User: The target is a molecular chaperone from Achromobacter.

Target sequence: MFRRFCALLCLACATLLPPAAQSNVVMGGTRIIYPAEEREVTLRLSNDGSQPALVQAWIDDGDMDVGPDEVSVPFIIMPPLARINPGKGQTLRIAYAPSANIPSDRESVFWMNVLDVPPLPSAQVANHMQLAFRSRIKLFFRPMGLPGTVADAAAQLRWRVVQAGKGPTLQVRNDSAFHVSLTSVELRLPEGRTMSLPSRMLAPRSVTELDDGKLPHAAGAKGAVVFEWINDYGATVRRESRLDP

Starting minibinder: MLTISYKLIIDDEDDYDEDKEVAMKITVEDPKGKKQVEEVRIIVPKKGGVNYPINVPTNNPKLPVFVEIL

Structure prediction before any mutation:
Amino acid sequence: MFRRFCALLCLACATLLPPAAQSNVVMGGTRIIYPAEEREVTLRLSNDGSQPALVQAWIDDGDMDVGPDEVSVPFIIMPPLARINPGKGQTLRIAYAPSANIPSDRESVFWMNVLDVPPLPSAQVANHMQLAFRSRIKLFFRPMGLPGTVADAAAQLRWRVVQAGKGPTLQVRNDSAFHVSLTSVELRLPEGRTMSLPSRMLAPRSVTELDDGKLPHAAGAKGAVVFEWINDYGATVRRESRLDP
Amino acid sequence: MLTISYKLIIDDEDDYDEDKEVAMKITVEDPKGKKQVEEVRIIVPKKGGVNYPINVPTNNPKLPVFVEIL
């Protein structure tokens, strides 16, 4: 009876398995915080696949179509190219190379790219497909002595409905020195009306209009915004703020 | 149609944090150059991470598959 149970379980597992043999480089985080006082920060990589992986890493400044050889950013990645065997890892070290073009009074954003390139095809792969991923996460360069915290920045966002040239829009003001990454925005108007609006990352010292083209005429309306933002740990945090008049 | 696995781990310093919701933008390009964009929100366990099944609408997608974490 016990052997029959194990045989049935093994057969069921075999029928649900994805195609065999993949290399899968996993990043140990969803964003990188670089405090400007640090000589370096790290990103951990691991190969959870069954084949070796060749990894190329580079940082871009927001132009995701520019390759690693064409981007000029004030960071050095060590190593920028690595072979990671199955079950092994690689720590990327990221060091800031000081640049006069980087503001000292606000956070700057860059993007870390990790390209997983399969170095050799396996003769045993049934479907002959080579898996490759390019993963891109945010890198926040954070000067010393900025007023407040990212959590303060999110809590102090100012929301109001204004009349723009094409109609009403939801305006959000970020007066802080930090980026606030929104993942959800819900406008709540009188009489129980609610609507979801586009979300985006809010730059420091910015005013952003969030609009889906369907906002009712409600400039100066009373109401609230329920929104979600992402903290330094990669966790989604929910807040409610009143609309400003 | 192919299903490929993308694994995500969050390296978390807080021992008492719950599982985390992560937003991703996944772009897959077919051989004709047509891009398919999927925006997803997934729950990543505090320990062990998660495998997300990406459904690829072609047997021959252009590589690499592009994953942007928001």
């Amino acid at each position: 009876m016990f052997r029959r149970f194990c045989a049935l379980l093994c057969l069921a597992c075999a029928t649900l398995l994805p195609p065999a043999a993949q290399s899968n480089v996993v990043m140990g985080g969803t964003r990188i915080i670089y405090p400007a006082e640090e000589r370096e920060v790290t990103l951990r990589l691991s190969n959870d696949g069954s084949q070796p992986a060749l990894v190329q890493a580079w940082i871009d400044d927001g132009d995701m179509d520019v390759g690693p050889d064409e981007v000029s950013v004030p960071f050095i990645i060590m190593p920028p190219l690595a072979r990671i065997n199955p079950g092994k890892g690689q720590t990327l070290r990221i060091a800031y190379a000081p640049s006069a073009n980087i503001p000292s009074d606000r956070e700057s954003v860059f993007w870390m790219n990790v390209l997983d390139v399969p170095p050799l095809p396996s003769a045993q792969v049934a479907n002959h497909m080579q898996l490759a991923f390019r993963s891109r996460i945010k890198l926040f360069f954070r000067p010393m002595g900025l007023p407040g915290t990212v959590a303060d920045a999110a809590a102090q966002l100012r929301w109001r409905v204004v009349q723009a040239g094409k109609g009403p829009t939801l305006q959000v003001r970020n007066d802080s020195a930090f980026h606030v990454s929104l993942t959800s925005v819900e406008l709540r108007l009188p009489e129980g009306r609610t609507m979801s609006l586009p979300s985006r990352m809010l730059a420091p010292r910015s005013v952003t209009e969030l609009d889906d083209g369907k906002l009712p005429h409600a400039a100066g309306a009373k109401g609230a915004v329920v929104f979600e933002w992402i903290n330094d740990y990669g966790a989604t945090v929910r807040r409610e703020s009143r609309l400003d008049p | 149609m192919l299903t490929i696995s993308y694994k995500l781990i969050i390296d978390d310093e807080d021992d008492y944090d719950e599982d985390k919701e992560v937003a991703m933008k996944i772009t897959v390009e077919d051989p004709k150059g047509k891009k398919q964009v999927e925006e997803v929100r997934i729950i990543v366990p505090k320990k062990g991470g998660v495998n997300y099944p990406i459904n690829v609408p072609t047997n021959n997608p252009k590589l690499p598959v592009f994953v942007e974490i928001l």

Expert: All structures and binding outcomes here are computed, not measured.

User: Say we engineer Ile10→Leu/Asp11→Glu into the binder. Gain, loss, or no real change?

Expert: A predicted gain. Leu10 keeps the contact with target Thr30 and adds Gly29. Glu11 retains the backbone hydrogen bond to target Gly28, and its longer side chain reaches Arg44 for a salt bridge. Either mutation could be responsible, and both carry forward.

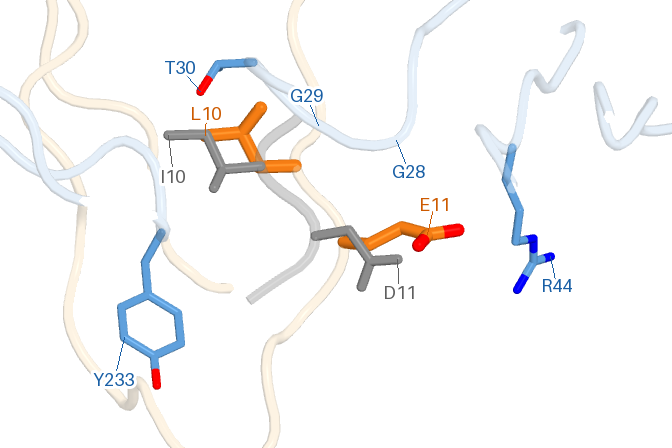
Ile10→Leu/Asp11→Glu near target Gly28, Gly29, Thr30 and Arg44, with old side chains gray, new ones orange and target residues blue. These views use one predicted model apiece and draw its polar contacts as dashes; some don't hold up in repeat predictions, and the text doesn't count them.

User: Imagine the running best with Glu13→Asp/Leu70→Phe. How does its affinity compare?

Expert: Far lower predicted affinity. Binder Glu13 has no stable contact, while Leu70 hydrogen-bonds through its backbone to target Arg31. The variant cannot be placed reliably, so blaming the bulkier phenylalanine is only an inference.

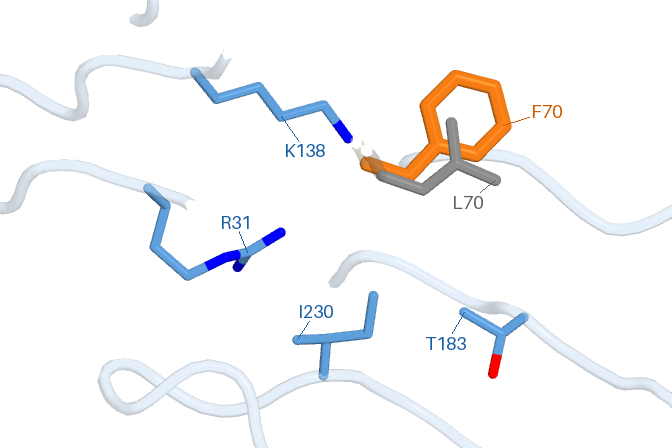
Leu70→Phe near target Arg31, Lys138, Thr183 and Ile230.

User: Does Glu11→Asp/Glu68→Met retain, exceed, or fall short of the running best's binding?

Expert: It is predicted to fall far short, with no trustworthy bound structure. Neutral methionine cannot replace binder Glu68's salt bridge to target Arg136, and the shorter Asp11 may miss target Arg44. Both could contribute.

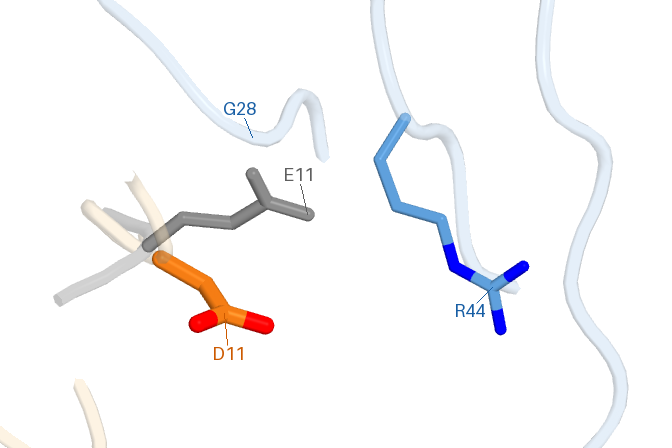
Glu11→Asp near target Gly28 and Arg44.

User: I wonder whether Asp15→Met/Lys20→Leu makes this a weaker binder.

Expert: Yes, weaker in the prediction. Met15 lies against target Tyr233 as aspartate does. Leu20 still touches target Ala235, but its nonpolar side chain loses lysine's hydrogen bond to the Tyr233 backbone, a plausible cause.

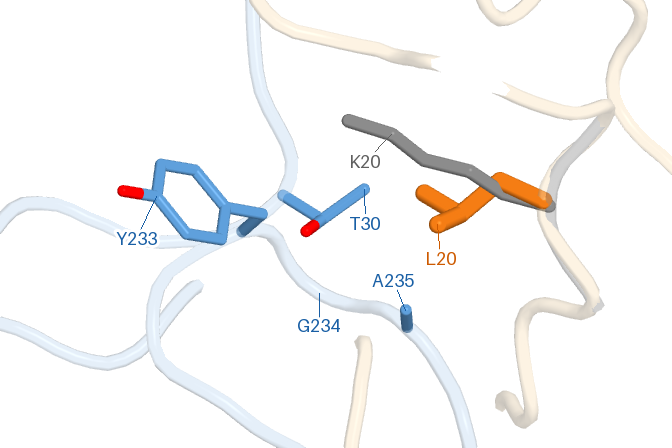
Lys20→Leu near target Tyr233, Gly234 and Ala235.

User: Could Glu13→Asp/Tyr16→Glu weaken the interaction?

Expert: Yes, it is expected to. Binder Tyr16 rests against target Tyr233 and Ala235, whereas Glu16 finds no lasting partner. Position 13 stays unengaged either way, which points to the lost aromatic ring.

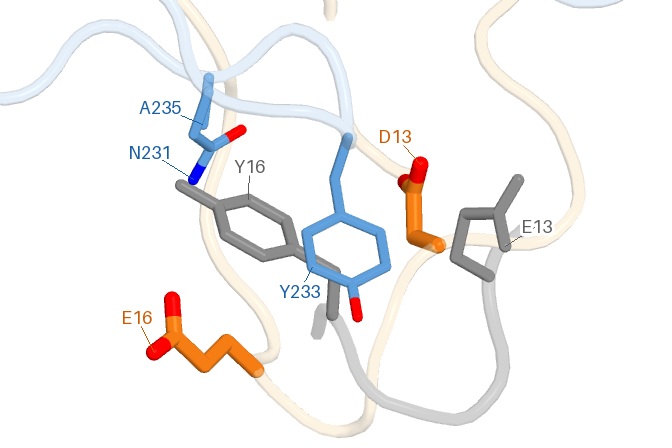
Glu13→Asp/Tyr16→Glu with target Asn231, Tyr233 and Ala235.

User: Say we introduce Glu13→Ile/Ile69→Trp. Gain, loss, or no real change?

Expert: A large predicted loss. Ile13 only grazes target Tyr233, and Trp69 keeps isoleucine's contacts with target Thr30, Arg136 and Ile137. Elsewhere, binder Lys20 loses target Tyr233 and binder Val22 loses Thr30. The bulky tryptophan may push these neighbors out of place.

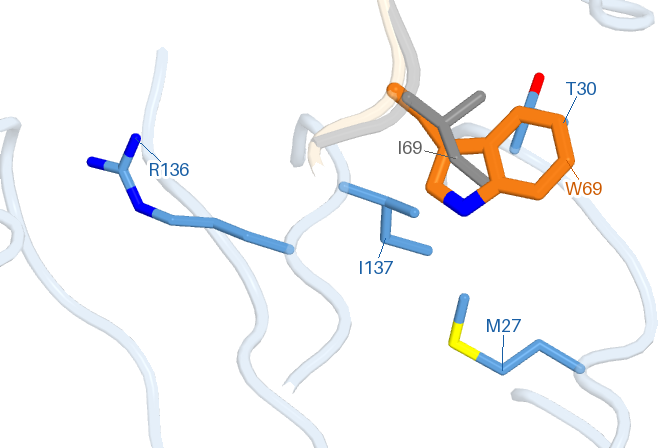
Ile69→Trp near target Thr30, Arg136 and Ile137.

User: Imagine a version differing only by Thr3→Asp/Val67→Met. How does its affinity compare?

Expert: Much lower, as modelled. The contacts explain little: Asp3 gains a backbone hydrogen bond to target Ala21, Met67 keeps those to target Arg134 and Arg136 while adding Phe133, and only binder Lys20's packing against Tyr233 disappears. Methionine may suit this paired strand less than β-branched valine.

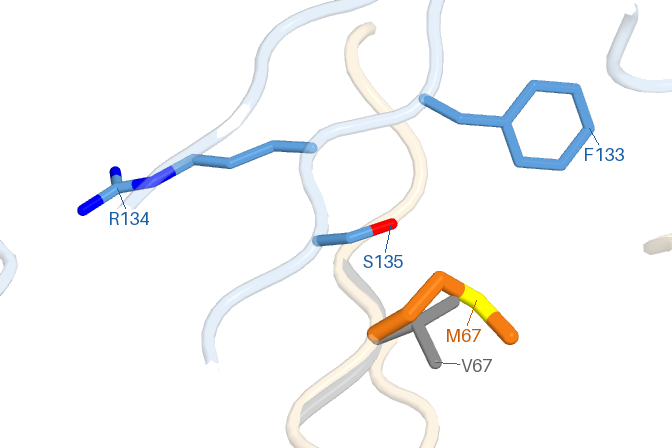
Val67→Met near target Phe133, Arg134 and Ser135.

User: Determine whether Arg41→Tyr/Ile69→Val retains, exceeds, or falls short of the running best.

Expert: Its computed binding falls far short. Tyr41 keeps a hydrogen bond to the backbone of target Thr183 but loses arginine's other contacts there and its salt bridge to Glu228. Val69 keeps isoleucine's partners, though it may fill the space less well. This step cannot separate the two.

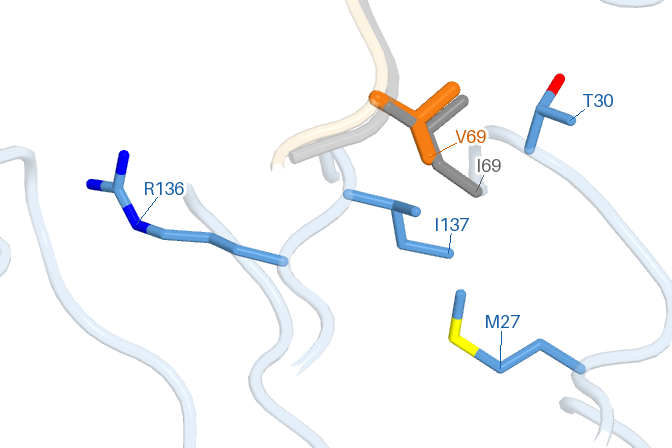
Ile69→Val near target Thr30, Arg136 and Ile137.

User: Can you tell me if Pro64→Lys/Leu70→Phe makes a weaker binder?

Expert: Yes, far weaker by prediction, with no dependable placement. Binder Pro64 normally nestles against target Leu115, Ala132, Phe133 and Arg134, where lysine may fit poorly. However, both steps containing Phe70 lack a reliable structure, casting suspicion on that mutation.

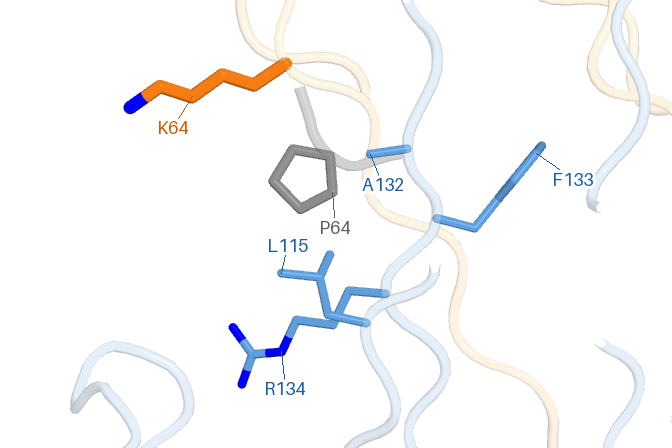
Pro64→Lys, overlaid on the earlier design's pose, near target Leu115, Ala132, Phe133 and Arg134.

User: Could Ile9→Lys/Lys20→Arg weaken the interaction?

Expert: Unlikely; it is predicted to strengthen it. Lys9 trades isoleucine's packing on target Val26 for light touches around Val26 and Asp48, while Arg20 preserves lysine's contacts with target Tyr233 and Ala235. The benefit may be indirect, since binder Glu21 gains a backbone hydrogen bond with target Thr236. Both mutations join the running best.

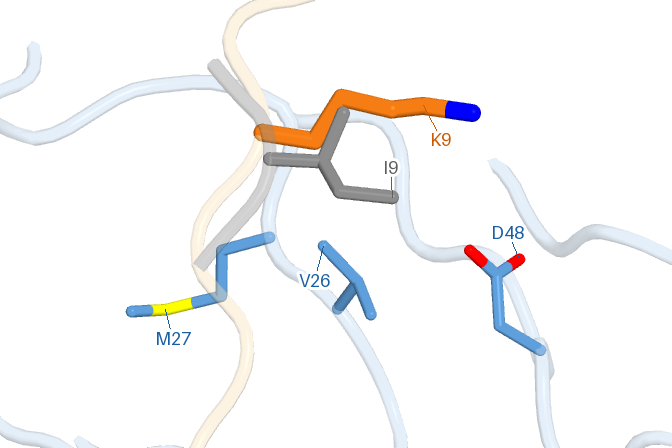
Ile9→Lys near target Val26, Met27 and Asp48.

User: Say we make Lys9→Arg/Asp14→Leu. Gain, loss, or no real change?

Expert: A predicted loss. Arg9 gains a hydrogen bond to target Ser46 and a salt bridge to Asp48, but binder Lys7 loses its own bridge to Asp48. Leu14 also gives up aspartate's contact with target Tyr233. The new bridge may simply replace the old, leaving that loss uncompensated.

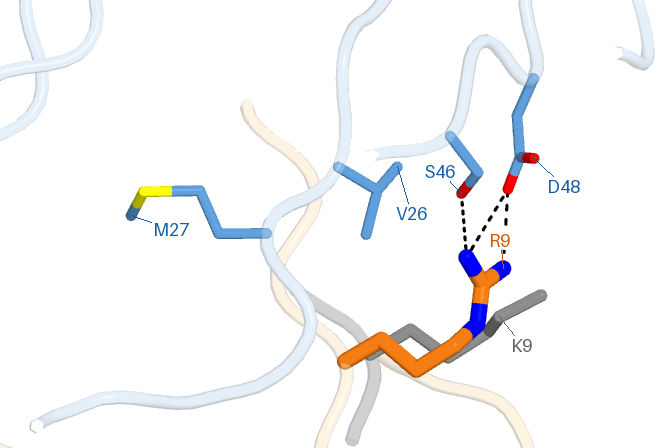
Lys9→Arg near target Val26, Ser46 and Asp48.

User: Imagine the running best with Ile54→Leu/Pro64→Glu. How does its affinity compare?

Expert: Comparable predicted affinity. Leu54 loses a faint contact with target Phe133, and Glu64 merely brushes Ala132 in proline's patch on the target. New backbone hydrogen bonds from binder Thr3 to target Pro19 and Ala21 may compensate. Neither mutation is kept.

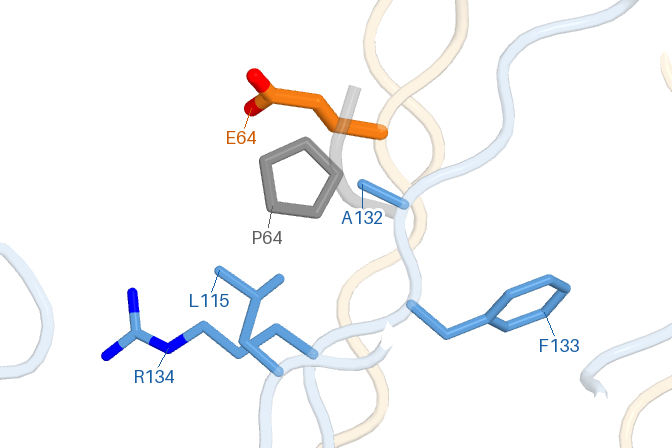
Pro64→Glu near target Leu115, Ala132, Phe133 and Arg134.

User: Does Lys7→Thr/Glu21→Asn retain, exceed, or fall short of the running best's binding?

Expert: It retains it in the prediction. Thr7 loses the salt bridge to target Asp48 but makes a backbone hydrogen bond to Asn24. Asn21 still holds target Thr236 and removes a negative charge beside Glu228. These effects may cancel, and the running best stands.

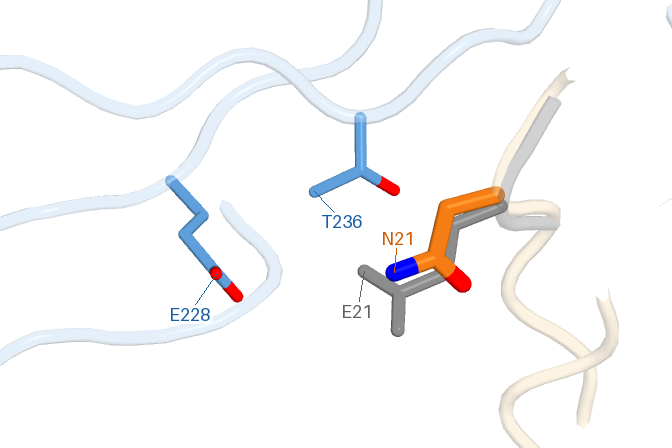
Glu21→Asn near target Glu228 and Thr236.

User: I wonder whether Lys9→Leu/Arg41→Lys weakens the binder.

Expert: Not weaker, just equivalent as modelled, so it is not adopted. Leu9 settles against target Val26. Lys41 loses the hydrogen bond to target Thr183 but keeps the bridge to Glu228. Set beside Tyr41, this suggests that positive charge is what counts here.

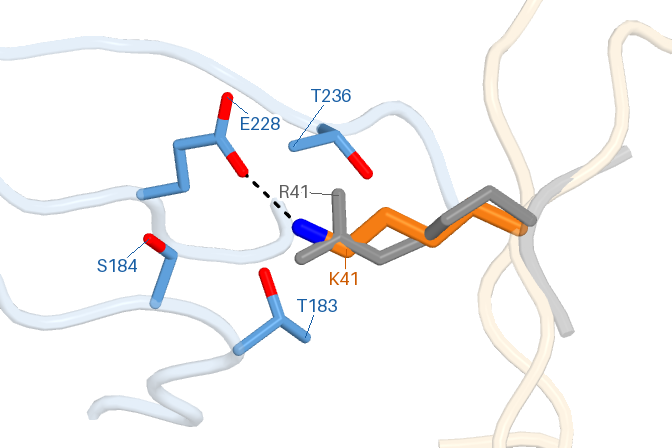
Arg41→Lys near target Thr183 and Glu228.

User: Could Glu11→Arg/Glu21→His weaken the interaction?

Expert: Unlikely; predicted binding stays similar. Arg11 loses the backbone hydrogen bond to target Gly28, and His21 loses some contact with target Thr236. Less repulsion from target Glu228 and a new backbone bond from binder Lys9 to target Gly29 may offset this. The running best is unchanged.

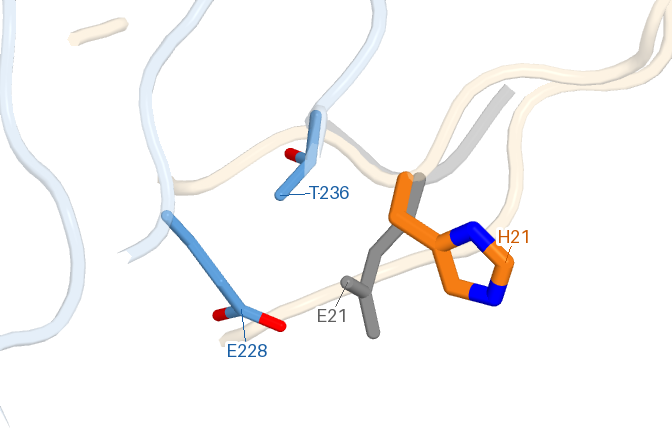
Glu21→His near target Glu228 and Thr236.

User: Say we engineer in Leu8→Ile/Glu11→Asp. Gain, loss, or no real change?

Expert: A predicted gain. Ile8 adds a light touch on target Thr30, while Asp11 gives up the backbone bond to target Gly28; Glu11 already lacks its Arg44 bridge in this background. Binder Lys9 gains a backbone bond to target Gly29 and a salt bridge to Asp48, suggesting a better-seated loop. Both mutations carry forward.

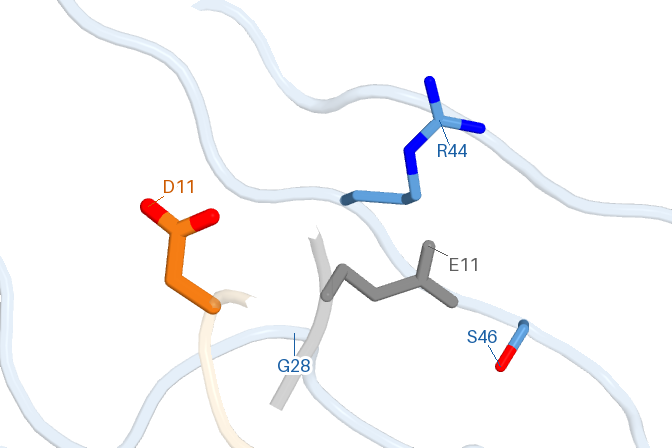
Glu11→Asp near target Gly28, Arg44 and Ser46.

User: Imagine a version differing only by Tyr6→Thr/Pro64→Met. How does its affinity compare?

Expert: Predicted affinity is roughly unchanged. Thr6 keeps target Phe133 but loses Asn24 and Ser135, and Met64 retains only target Leu115 and Ala132. New backbone bonds from binder Pro61 and Leu63 to target Gln130 may make up the difference. Neither mutation is kept.

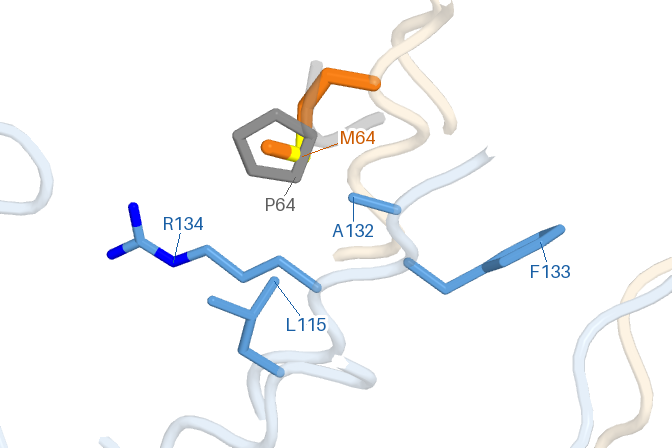
Pro64→Met near target Leu115, Ala132, Phe133 and Arg134.

User: Which design is best overall?

Expert: The one carrying Leu8→Ile/Ile9→Lys/Ile10→Leu/Lys20→Arg, with position 11 back at aspartate. Its predicted binding is far better than the start's.

Best design: MLTISYKIKLDDEDDYDEDREVAMKITVEDPKGKKQVEEVRIIVPKKGGVNYPINVPTNNPKLPVFVEIL

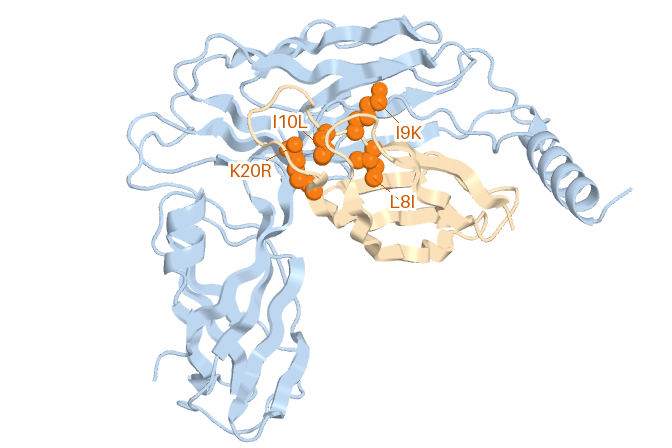
The final complex, with the target pale blue, the binder pale orange and side chains that differ from the start as orange spheres.

User: What does this target want from a binder?

Expert: The predictions favor a binder strand, residues 65 to 69, paired with the backbone of target Ala132 to Arg136. Since mutations come in pairs, individual preferences are inferred: β-branched Val67 and Ile69, an acidic residue 68 facing target Arg136, and leucine at 70.

Around that strand, they favor a positive residue 41 facing target Glu228, with aromatic Tyr16 and a long hydrogen-bond donor at 20 against target Tyr233. In the best design, binder Lys7 and Lys9 share target Asp48. Binder positions 6, 7, 21 and 64 tolerate some substitutions, and the preference at 11 appears to depend on its neighbors.

The predictions argue against large aromatics at binder positions 69 and 70, methionine at 67, and removing the charge at 20, 41 or 68.